Mutating an antibody Fv against a DUF2218 protein

The starting design is an antibody Fv whose heavy chain (HC) and light chain (LC) loops lie along a helix of the target, a DUF2218 domain-containing protein from Rhizobiaceae.

Target: MPTSVSSVKTDHASRYLQQLCKHWSHKFTIEFNETAGKVPFNPETSLELAADASSLLMTLHVENPQDLDRMQNVVADHLKRFAFREELDVVWTADTSKV

Starting design: VH: QVQLKESGPGLVAPSQSLSITCTVSGFSLTSYSANWVRQPPEKGLEWLGMILKGGDTAYNSALKSRLSITKDNSKSQVFLKMNSLQTDDTARYYCAMGKEDDKLEYWGQGTLVTVSA VL: NIMMTQSPSSLAVSAGEKVTMSCKSSQSLYFEYLEKNLLAWYQQKPGQSPKLLIYWASTRYSGVPDRFTGSGSGTDFTLTINSVQTEDLAVYYCHQYYSGQTFGGGTKLEIK

The two are predicted to dock like this:
Amino acid sequence: MPTSVSSVKTDHASRYLQQLCKHWSHKFTIEFNETAGKVPFNPETSLELAADASSLLMTLHVENPQDLDRMQNVVADHLKRFAFREELDVVWTADTSKV
Amino acid sequence: QVQLKESGPGLVAPSQSLSITCTVSGFSLTSYSANWVRQPPEKGLEWLGMILKGGDTAYNSALKSRLSITKDNSKSQVFLKMNSLQTDDTARYYCAMGKEDDKLEYWGQGTLVTVSA
Amino acid sequence: NIMMTQSPSSLAVSAGEKVTMSCKSSQSLYFEYLEKNLLAWYQQKPGQSPKLLIYWASTRYSGVPDRFTGSGSGTDFTLTINSVQTEDLAVYYCHQYYSGQTFGGGTKLEIK
Repeated sequence: MPTSVSSVKTDHASRYLQQLCKHWSHKFTIEFNETAGKVPFNPETSLELAADASSLLMTLHVENPQDLDRMQNVVADHLKRFAFREELDVVWTADTSKV
Repeated sequence: QVQLKESGPGLVAPSQSLSITCTVSGFSLTSYSANWVRQPPEKGLEWLGMILKGGDTAYNSALKSRLSITKDNSKSQVFLKMNSLQTDDTARYYCAMGKEDDKLEYWGQGTLVTVSA
Repeated sequence: NIMMTQSPSSLAVSAGEKVTMSCKSSQSLYFEYLEKNLLAWYQQKPGQSPKLLIYWASTRYSGVPDRFTGSGSGTDFTLTINSVQTEDLAVYYCHQYYSGQTFGGGTKLEIK
């Protein structure tokens, strides 16, 4: 249910998407391409990535509320490690809406 | 320059409710989680619960039925309500916060609540 | 619920001596995605609020003297004070923040 979303402005979104998915493929089974990927951290926590020419959309699903902030930090920290040549602005919007 | 200050009733009768306010300066409640911790006289620390930056809460399971944590981001205030107080709820009540995870970097001075008939 | 057990409950040493104290958790505190143990240590001097000393089991918080060292992993953790100073008189608490949050019962350090 709890979903957190960040749209990060960058001209390198596809590169970062692929770097993140490749990094976590050592621990998880991940299918990804240049524009989309999904990282299944565990049954209660997953990350969806979508890249276009100007942004990386990150959607984080976290069932346990205590894990929400810490998983946001995990994702943002890993992204910033790959983005060492630019300063990325990662802002998470919590989405508590039901669909 | 982060400061946390708890304000509470001091003395409360058994079976009544407790309301405590933590006033926060130097931090944005939209950016950081807030925690409540209590300490009975001459005893250890007990975590009560937290409110995350987005407003979700988590509580100590042993106390969950009696606790409610809310906040007002615009006033920089976090609120603890605890129902059905008994004498063993006598304690110093702290609010505490941290920047990036659940480690508790900043603590208020605490406010003593005595539950006595 | 994760239980936290500290030992000893109290001890007294002379200034300059080395002190170790133990904290054990009923479950592993290793958070794989950060590759860190989610355990912290706090110092509470008489009449004061707790102060953070160590987080991630072994990382000193800013401004904490080098004599304080955290170690351990999984379920077994140690706080070491290599050369105790008179101002170190306090109760020391471990704290798990892996699932819920739980403090240990504390170790009271006295200086002879």

Numbering is sequential along each chain. The HC meets target Pro65, Gln66, Asp69, Arg70, Gln72 and Asn73. The LC shares Gln66 and Arg70, and its CDR-L1 reaches Lys27 and a hydrophobic patch of Phe28, Phe41, Met71 and Val74. All structures and outcomes here are model predictions, not experimental measurements. Each design is built from and compared with the parent sequence, the best so far.

1. What does HC Ser33Asp do to a CDR-H1 serine that hydrogen-bonds to target Asp69? The predicted effect is negative, and the model cannot place the antibody reliably. Two carboxylates would face each other, so repulsion probably replaces the hydrogen bond.

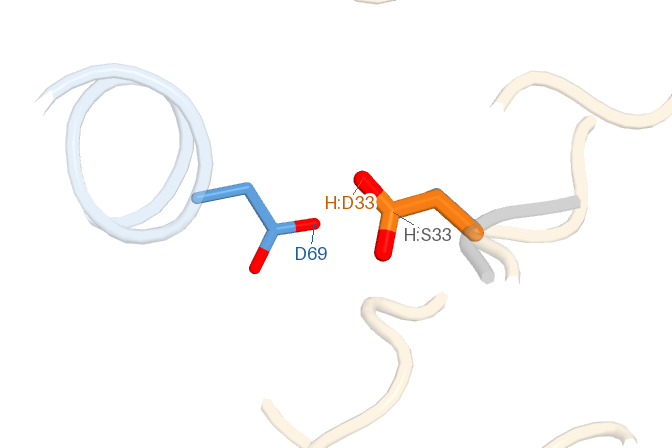
HC Ser33Asp beside target Asp69, with the old side chain gray, the new one orange and target residues blue. Only one of the repeated predictions is pictured each time, with dashes for its possible hydrogen bonds; the description keeps to bonds found in a majority of the models.

2. LC Tyr97, in CDR-L3, makes a backbone hydrogen bond to target Arg70. How does Tyr97Trp fare? The predicted effect is neutral, and the parent sequence stays. Tryptophan adds a backbone bond to target Gln66 while HC Asp102 loses its bond to that residue, so the changes may cancel.

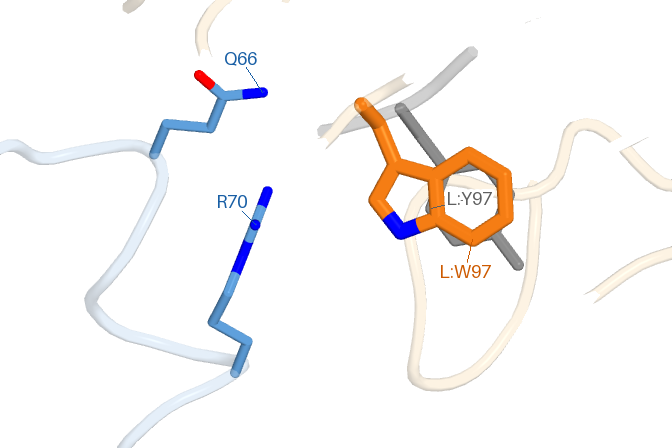
LC Tyr97Trp with target Gln66 and Arg70.

3. What follows from HC Asp56Gln, HC Glu100Asp and LC Tyr98Leu? Asp56 rests against target Pro65, while Glu100 and Tyr98 make backbone hydrogen bonds to target Asn73 and Arg70, respectively. The predicted effect is positive, and this becomes the parent sequence. Gln56 grazes target Pro65, Leu68, Ala94 and Thr96, Asp100 lies against Asn73, and Leu98 keeps the Arg70 bond. Shedding a charge near an acidic helix may help, but no mutation can be credited separately.

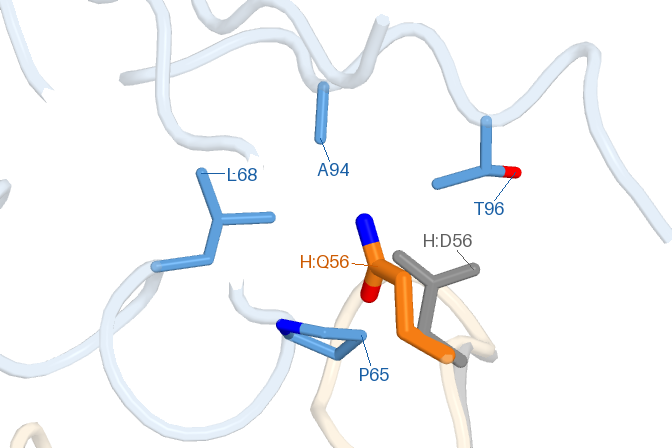
HC Asp56Gln with target Pro65, Leu68, Ala94 and Thr96.

4. HC Asp102 hydrogen-bonds to target Gln66 and forms a salt bridge with Arg70, whereas HC Ala58 and Leu104 make no stable contact. What comes of HC Ala58Phe, Asp102Leu and Leu104Ser? The predicted effect is strongly negative, with no dependable binding pose. Leucine cannot make aspartate's polar bonds, though either accompanying mutation could also be responsible.

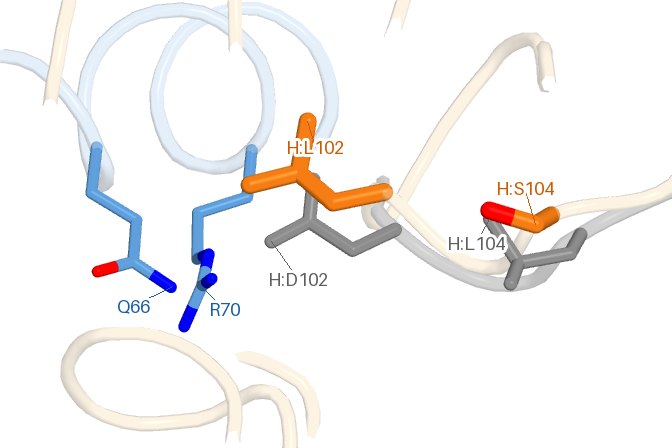
HC Asp102Leu and Leu104Ser with target Gln66 and Arg70.

5. How does HC Ala58Phe fare alongside LC Leu29Val and LC Tyr33Val? Ala58 and Leu29 lack steady contacts, but Tyr33 sits against the target's hydrophobic patch and hydrogen-bonds to Asn42 and the Phe41 backbone. Together they have a large negative predicted effect, leaving the placement uncertain. Valine lacks tyrosine's reach and hydroxyl, which is one plausible cause.

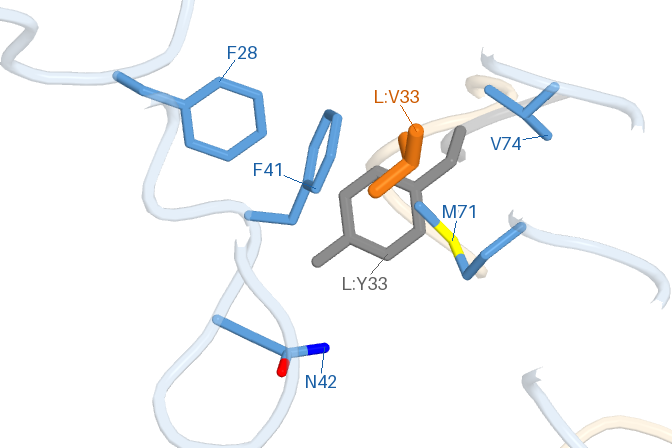
LC Tyr33Val with target Phe28, Phe41, Asn42, Met71 and Val74.

6. What happens with LC Tyr33Leu, Leu38Phe and Gly100Ser? Tyr33 covers the patch, Leu38 leans on target Arg70, and the Gly100 backbone bonds to target Gln66. The predicted effect is sharply negative, and no trustworthy pose emerges. Leucine is hydrophobic but cannot supply tyrosine's side-chain hydrogen bonds, and the other mutations may crowd the helix.

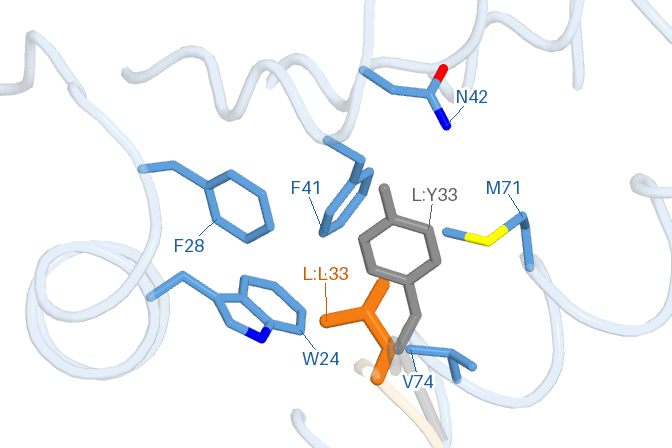
LC Tyr33Leu with target Trp24, Phe28, Phe41, Asn42, Met71 and Val74.

7. HC Gln56 brushes the target around Pro65, HC Asp100 lies against target Asn73, and LC Gly100 bonds to target Gln66. What do HC Gln56Ser, HC Asp100Gly and LC Gly100Leu bring? Their predicted effect is negative. Ser56 skims only Pro65 and Thr96, Gly100 of the HC hardly reaches Asn73, and LC Leu100 keeps the backbone bond. Thinner HC contacts may contribute, although the leucine could matter as much.

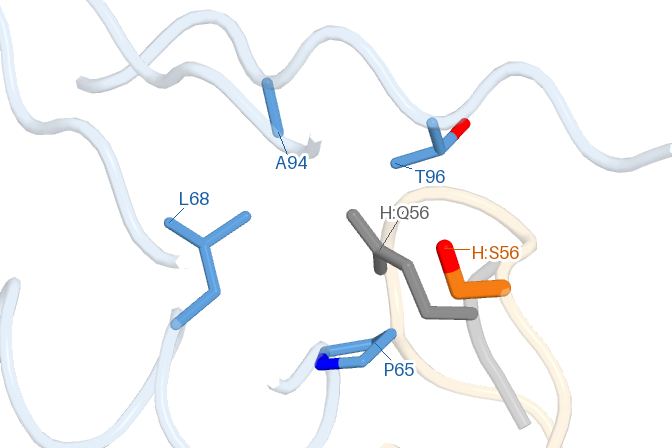
HC Gln56Ser with target Pro65, Leu68, Ala94 and Thr96.

8. What is the result of LC Phe31Gln, Leu34Phe and Leu98Gln? Phe31 presses against target Arg70 and Met71, Leu34 meets Val74, and the Leu98 backbone bonds to Arg70. The predicted effect is heavily negative, and the model finds no convincing arrangement. Trading nonpolar side chains for amides while enlarging position 34 may spoil the hydrophobic fit.

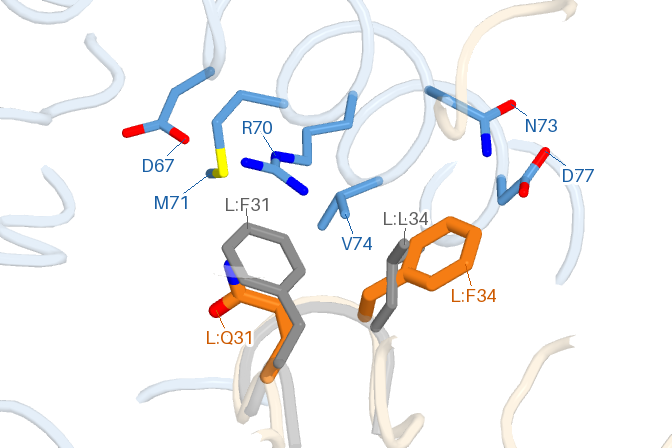
LC Leu34Phe and Phe31Gln with target Asp67, Arg70, Met71, Asn73, Val74 and Asp77.

9. How do HC Gln56Leu, LC Leu34Trp and LC Gly100Asn perform? The old residues respectively graze the target's Pro65 region, touch Val74 and bond to Gln66 through the backbone. A large negative effect is predicted, with the pose unresolved. Both designs with an aromatic ring at LC 34 fare badly, suggesting limited room, but neither isolates that change.

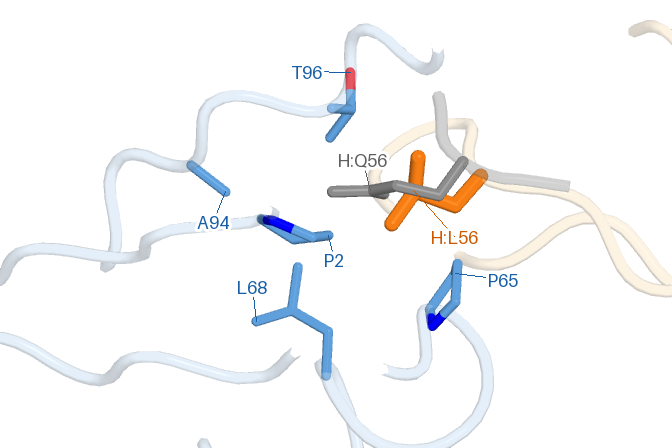
HC Gln56Leu with target Pro2, Pro65, Leu68, Ala94 and Thr96.

10. What does LC Gly100Leu do alone, at a glycine whose backbone bonds to target Gln66? The predicted effect is negative, so this mutation could account for the loss in design 7. The bond survives, and the contacts offer no explanation. The loop may prefer glycine's small size or backbone freedom, consistent with the designs carrying serine or asparagine here.

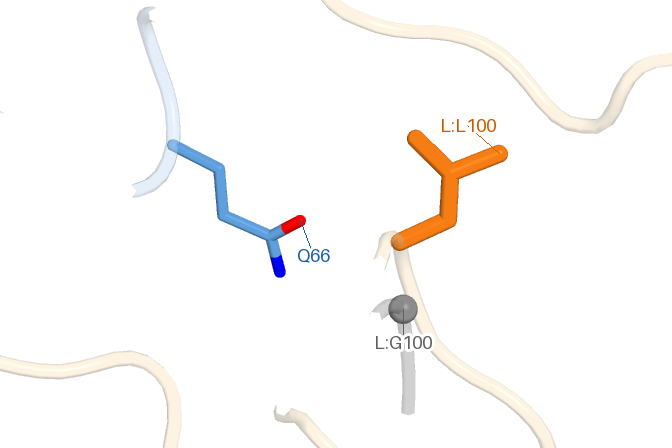
LC Gly100Leu with target Gln66.

11. What about LC Tyr33Val alone, replacing the ring that spans the target's patch and bonds to Phe41 and Asn42? The predicted effect is strongly negative, and the pose becomes unreliable. This mutation would suffice to explain design 5. A short, branched side chain presumably can neither cover the patch nor reach its polar edge.

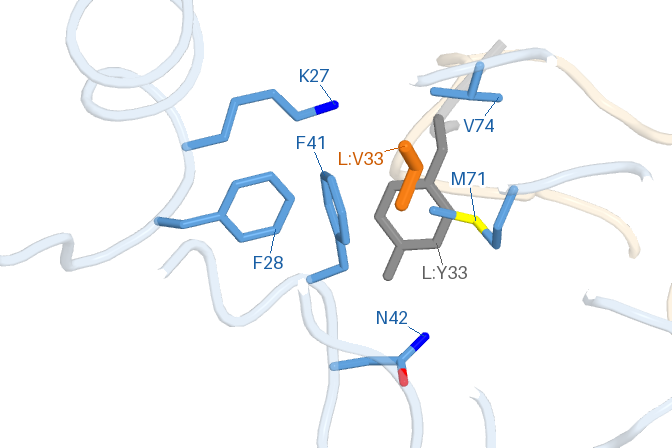
LC Tyr33Val with target Lys27, Phe28, Phe41, Asn42, Met71 and Val74.

12. Where do LC Glu32Gly, Tyr33His and Leu98His lead? Glu32, initially salt-bridged to target Lys27, has no steady contact in this parent sequence, while Tyr33 occupies the patch and Leu98 bonds to target Arg70. The predicted effect is negative. Gly32 makes no lasting contact, and His98 keeps the backbone bond. His33 still meets target Phe41, Met71 and Val74 but loses Phe28 and tyrosine's hydrogen bonds, so a smaller polar ring seems only a partial substitute.

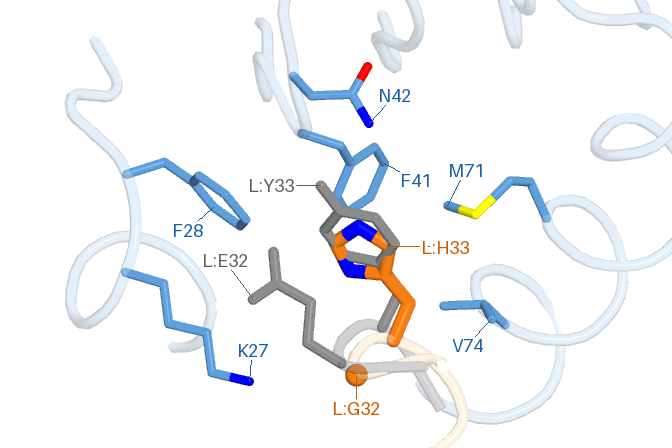
LC Tyr33His and Glu32Gly with target Lys27, Phe28, Phe41, Asn42, Met71 and Val74.

13. HC Ala58, in CDR-H2, has no stable contact with the target. What does Ala58Phe do by itself? Its predicted effect is severely negative, with no well-defined pose. No lost contact explains this, but the ring may crowd the start of the target helix or disturb neighboring antibody loops. Since design 4 also carries it, that result says little about HC 102 or 104.

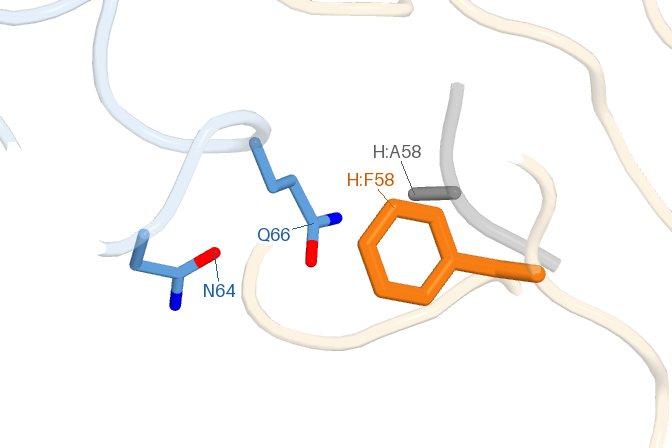
HC Ala58Phe with target Asn64 and Gln66.

14. What results from HC Gln56Gly, LC Tyr97Asn and LC Gly100Ser? Gln56 lightly touches the target near Pro65, and the Tyr97 and Gly100 backbones bond to target Arg70 and Gln66. The predicted effect is very negative, and the placement is doubtful. Backbone bonds depend on loop shape, which may need a large ring at LC 97, as tryptophan's tolerance suggests, and glycine at LC 100.

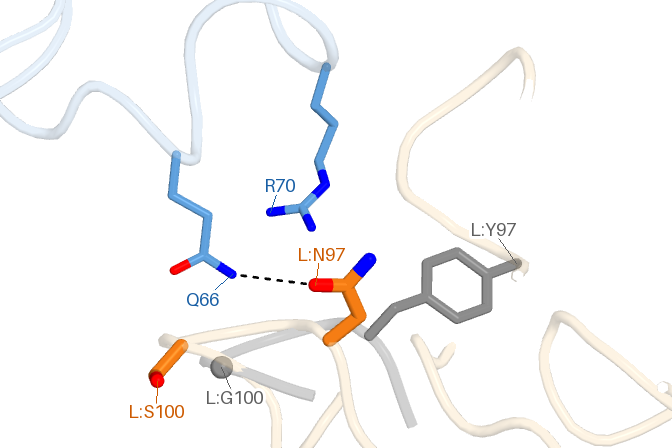
LC Tyr97Asn and Gly100Ser with target Gln66 and Arg70.

15. HC Leu52 rests against target Pro65 and Asp69, LC Tyr33 against the patch, and LC Leu38 against target Arg70. How do HC Leu52Ser, LC Tyr33Phe and LC Leu38Val fare? The predicted effect is negative by a wide margin, without a credible pose. Phenylalanine keeps the ring but drops the hydroxyl. Because both leucines shrink too, the missing hydroxyl cannot be singled out.

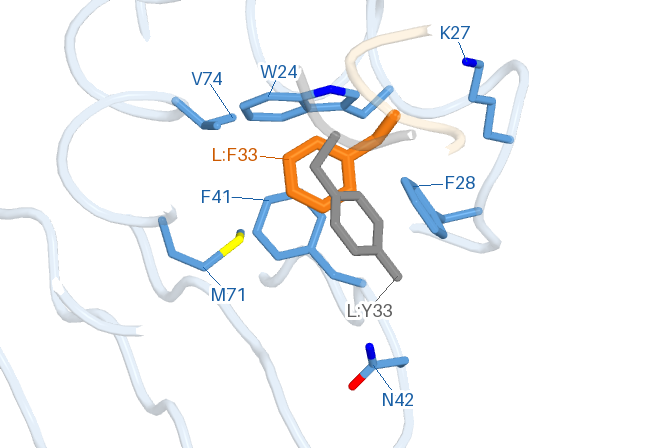
LC Tyr33Phe with target Trp24, Lys27, Phe28, Phe41, Asn42, Met71 and Val74.

16. What do HC Lys53Asn, HC Asp100Pro and LC Tyr33Arg produce? Lys53 lies against target Asp69 and hydrogen-bonds to Gln72, Asp100 touches Asn73, and Tyr33 fills the patch. Their predicted effect is strongly negative, and the model settles on no firm pose. Arginine brings charge to a hydrophobic surface, asparagine removes a positive charge beside Asp69, and proline may distort CDR-H3. Any of these could contribute.

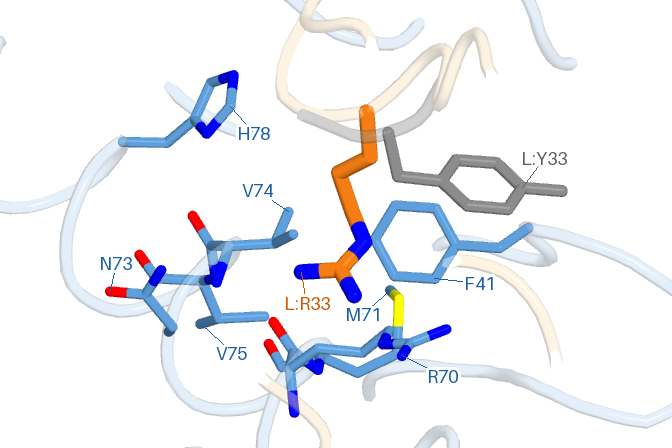
LC Tyr33Arg, laid onto the earlier design's pose, with target Phe41, Arg70, Met71, Asn73, Val74, Val75 and His78.

17. What comes of HC Gln56Asp, Thr57Trp and Asp102Gln? Gln56 and Thr57 both graze target Pro65, while Asp102 bonds to Gln66 and pairs with Arg70. The predicted effect is positive, giving a new parent sequence. Gln102 gives up the salt bridge but hydrogen-bonds to both the side chain and backbone of Gln66, plausibly because an amide can donate as well as accept. Asp56 skims target Pro2, Pro65 and Leu68, and Trp57 only brushes Pro65. HC Asp100 now lies against the like-charged target Asp69. The individual contributions remain unseparated.

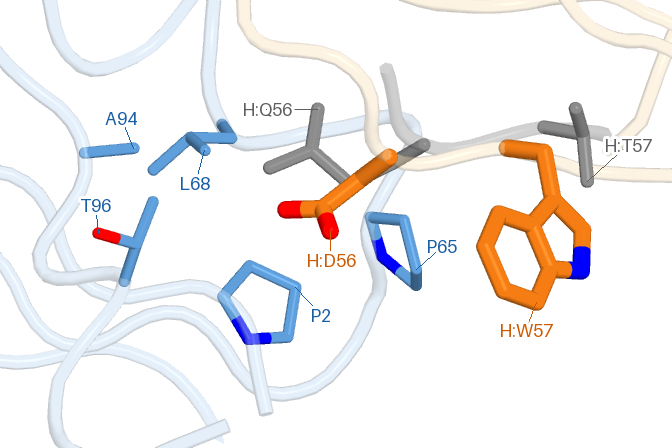
HC Gln56Asp and Thr57Trp with target Pro2, Pro65, Leu68, Ala94 and Thr96.

18. What does HC Asp56Gln do alone in this parent sequence, where the aspartate lightly touches target Pro2, Pro65 and Leu68? The predicted effect is positive, and the mutation is kept. Gln56 settles against Leu68, and HC Asp100 no longer presses on target Asp69. A longer, uncharged side chain seems to suit this mostly nonpolar spot. Design 17 therefore probably owes its gain to Trp57, Gln102 or both.

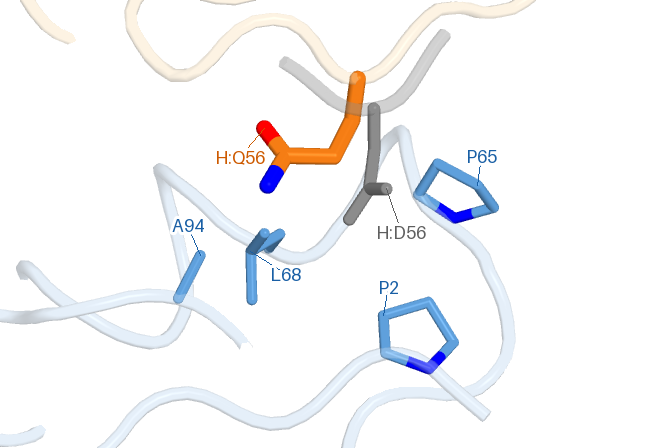
HC Asp56Gln with target Pro2, Pro65, Leu68 and Ala94.

Design 18 is the best overall, carrying HC Asp56Gln, Thr57Trp, Glu100Asp and Asp102Gln with LC Tyr98Leu. It is predicted to be far better than the start, though its modelled interface is only moderately confident.

Final design: VH: QVQLKESGPGLVAPSQSLSITCTVSGFSLTSYSANWVRQPPEKGLEWLGMILKGGQWAYNSALKSRLSITKDNSKSQVFLKMNSLQTDDTARYYCAMGKDDQKLEYWGQGTLVTVSA VL: NIMMTQSPSSLAVSAGEKVTMSCKSSQSLYFEYLEKNLLAWYQQKPGQSPKLLIYWASTRYSGVPDRFTGSGSGTDFTLTINSVQTEDLAVYYCHQYLSGQTFGGGTKLEIK

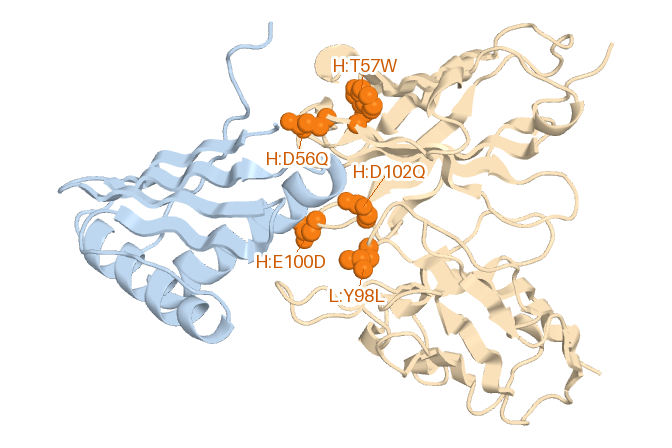
The whole final complex, with the target pale blue, the binder pale orange and side chains that differ from the start as orange spheres.

The predictions favor a binder that covers the target's hydrophobic patch while hydrogen-bonding along the helix. At LC 33 they favor tyrosine, whose ring meets target Phe28, Phe41, Met71 and Val74 and which bonds to the Phe41 backbone and Asn42. Nonpolar LC Phe31, Leu34 and Leu38 complete the cover over target Arg70, Met71 and Val74, although they are only tested in combinations. The backbones of LC 97, 98 and 100 hold target Gln66 and Arg70, with a large aromatic at 97, leucine acceptable at 98 and glycine preferred at 100.

On the HC, the predictions favor glutamine over aspartate at 56, against target Leu68. The best design also keeps Leu52 and Lys53 against target Asp69, a backbone bond from Asp100 to target Asn73, and an amide at 102 for target Gln66, accompanied by Trp57. They disfavor an acid at HC 33 facing target Asp69, a bulky ring at HC 58, a large side chain at LC 100, and giving up the tyrosine at LC 33.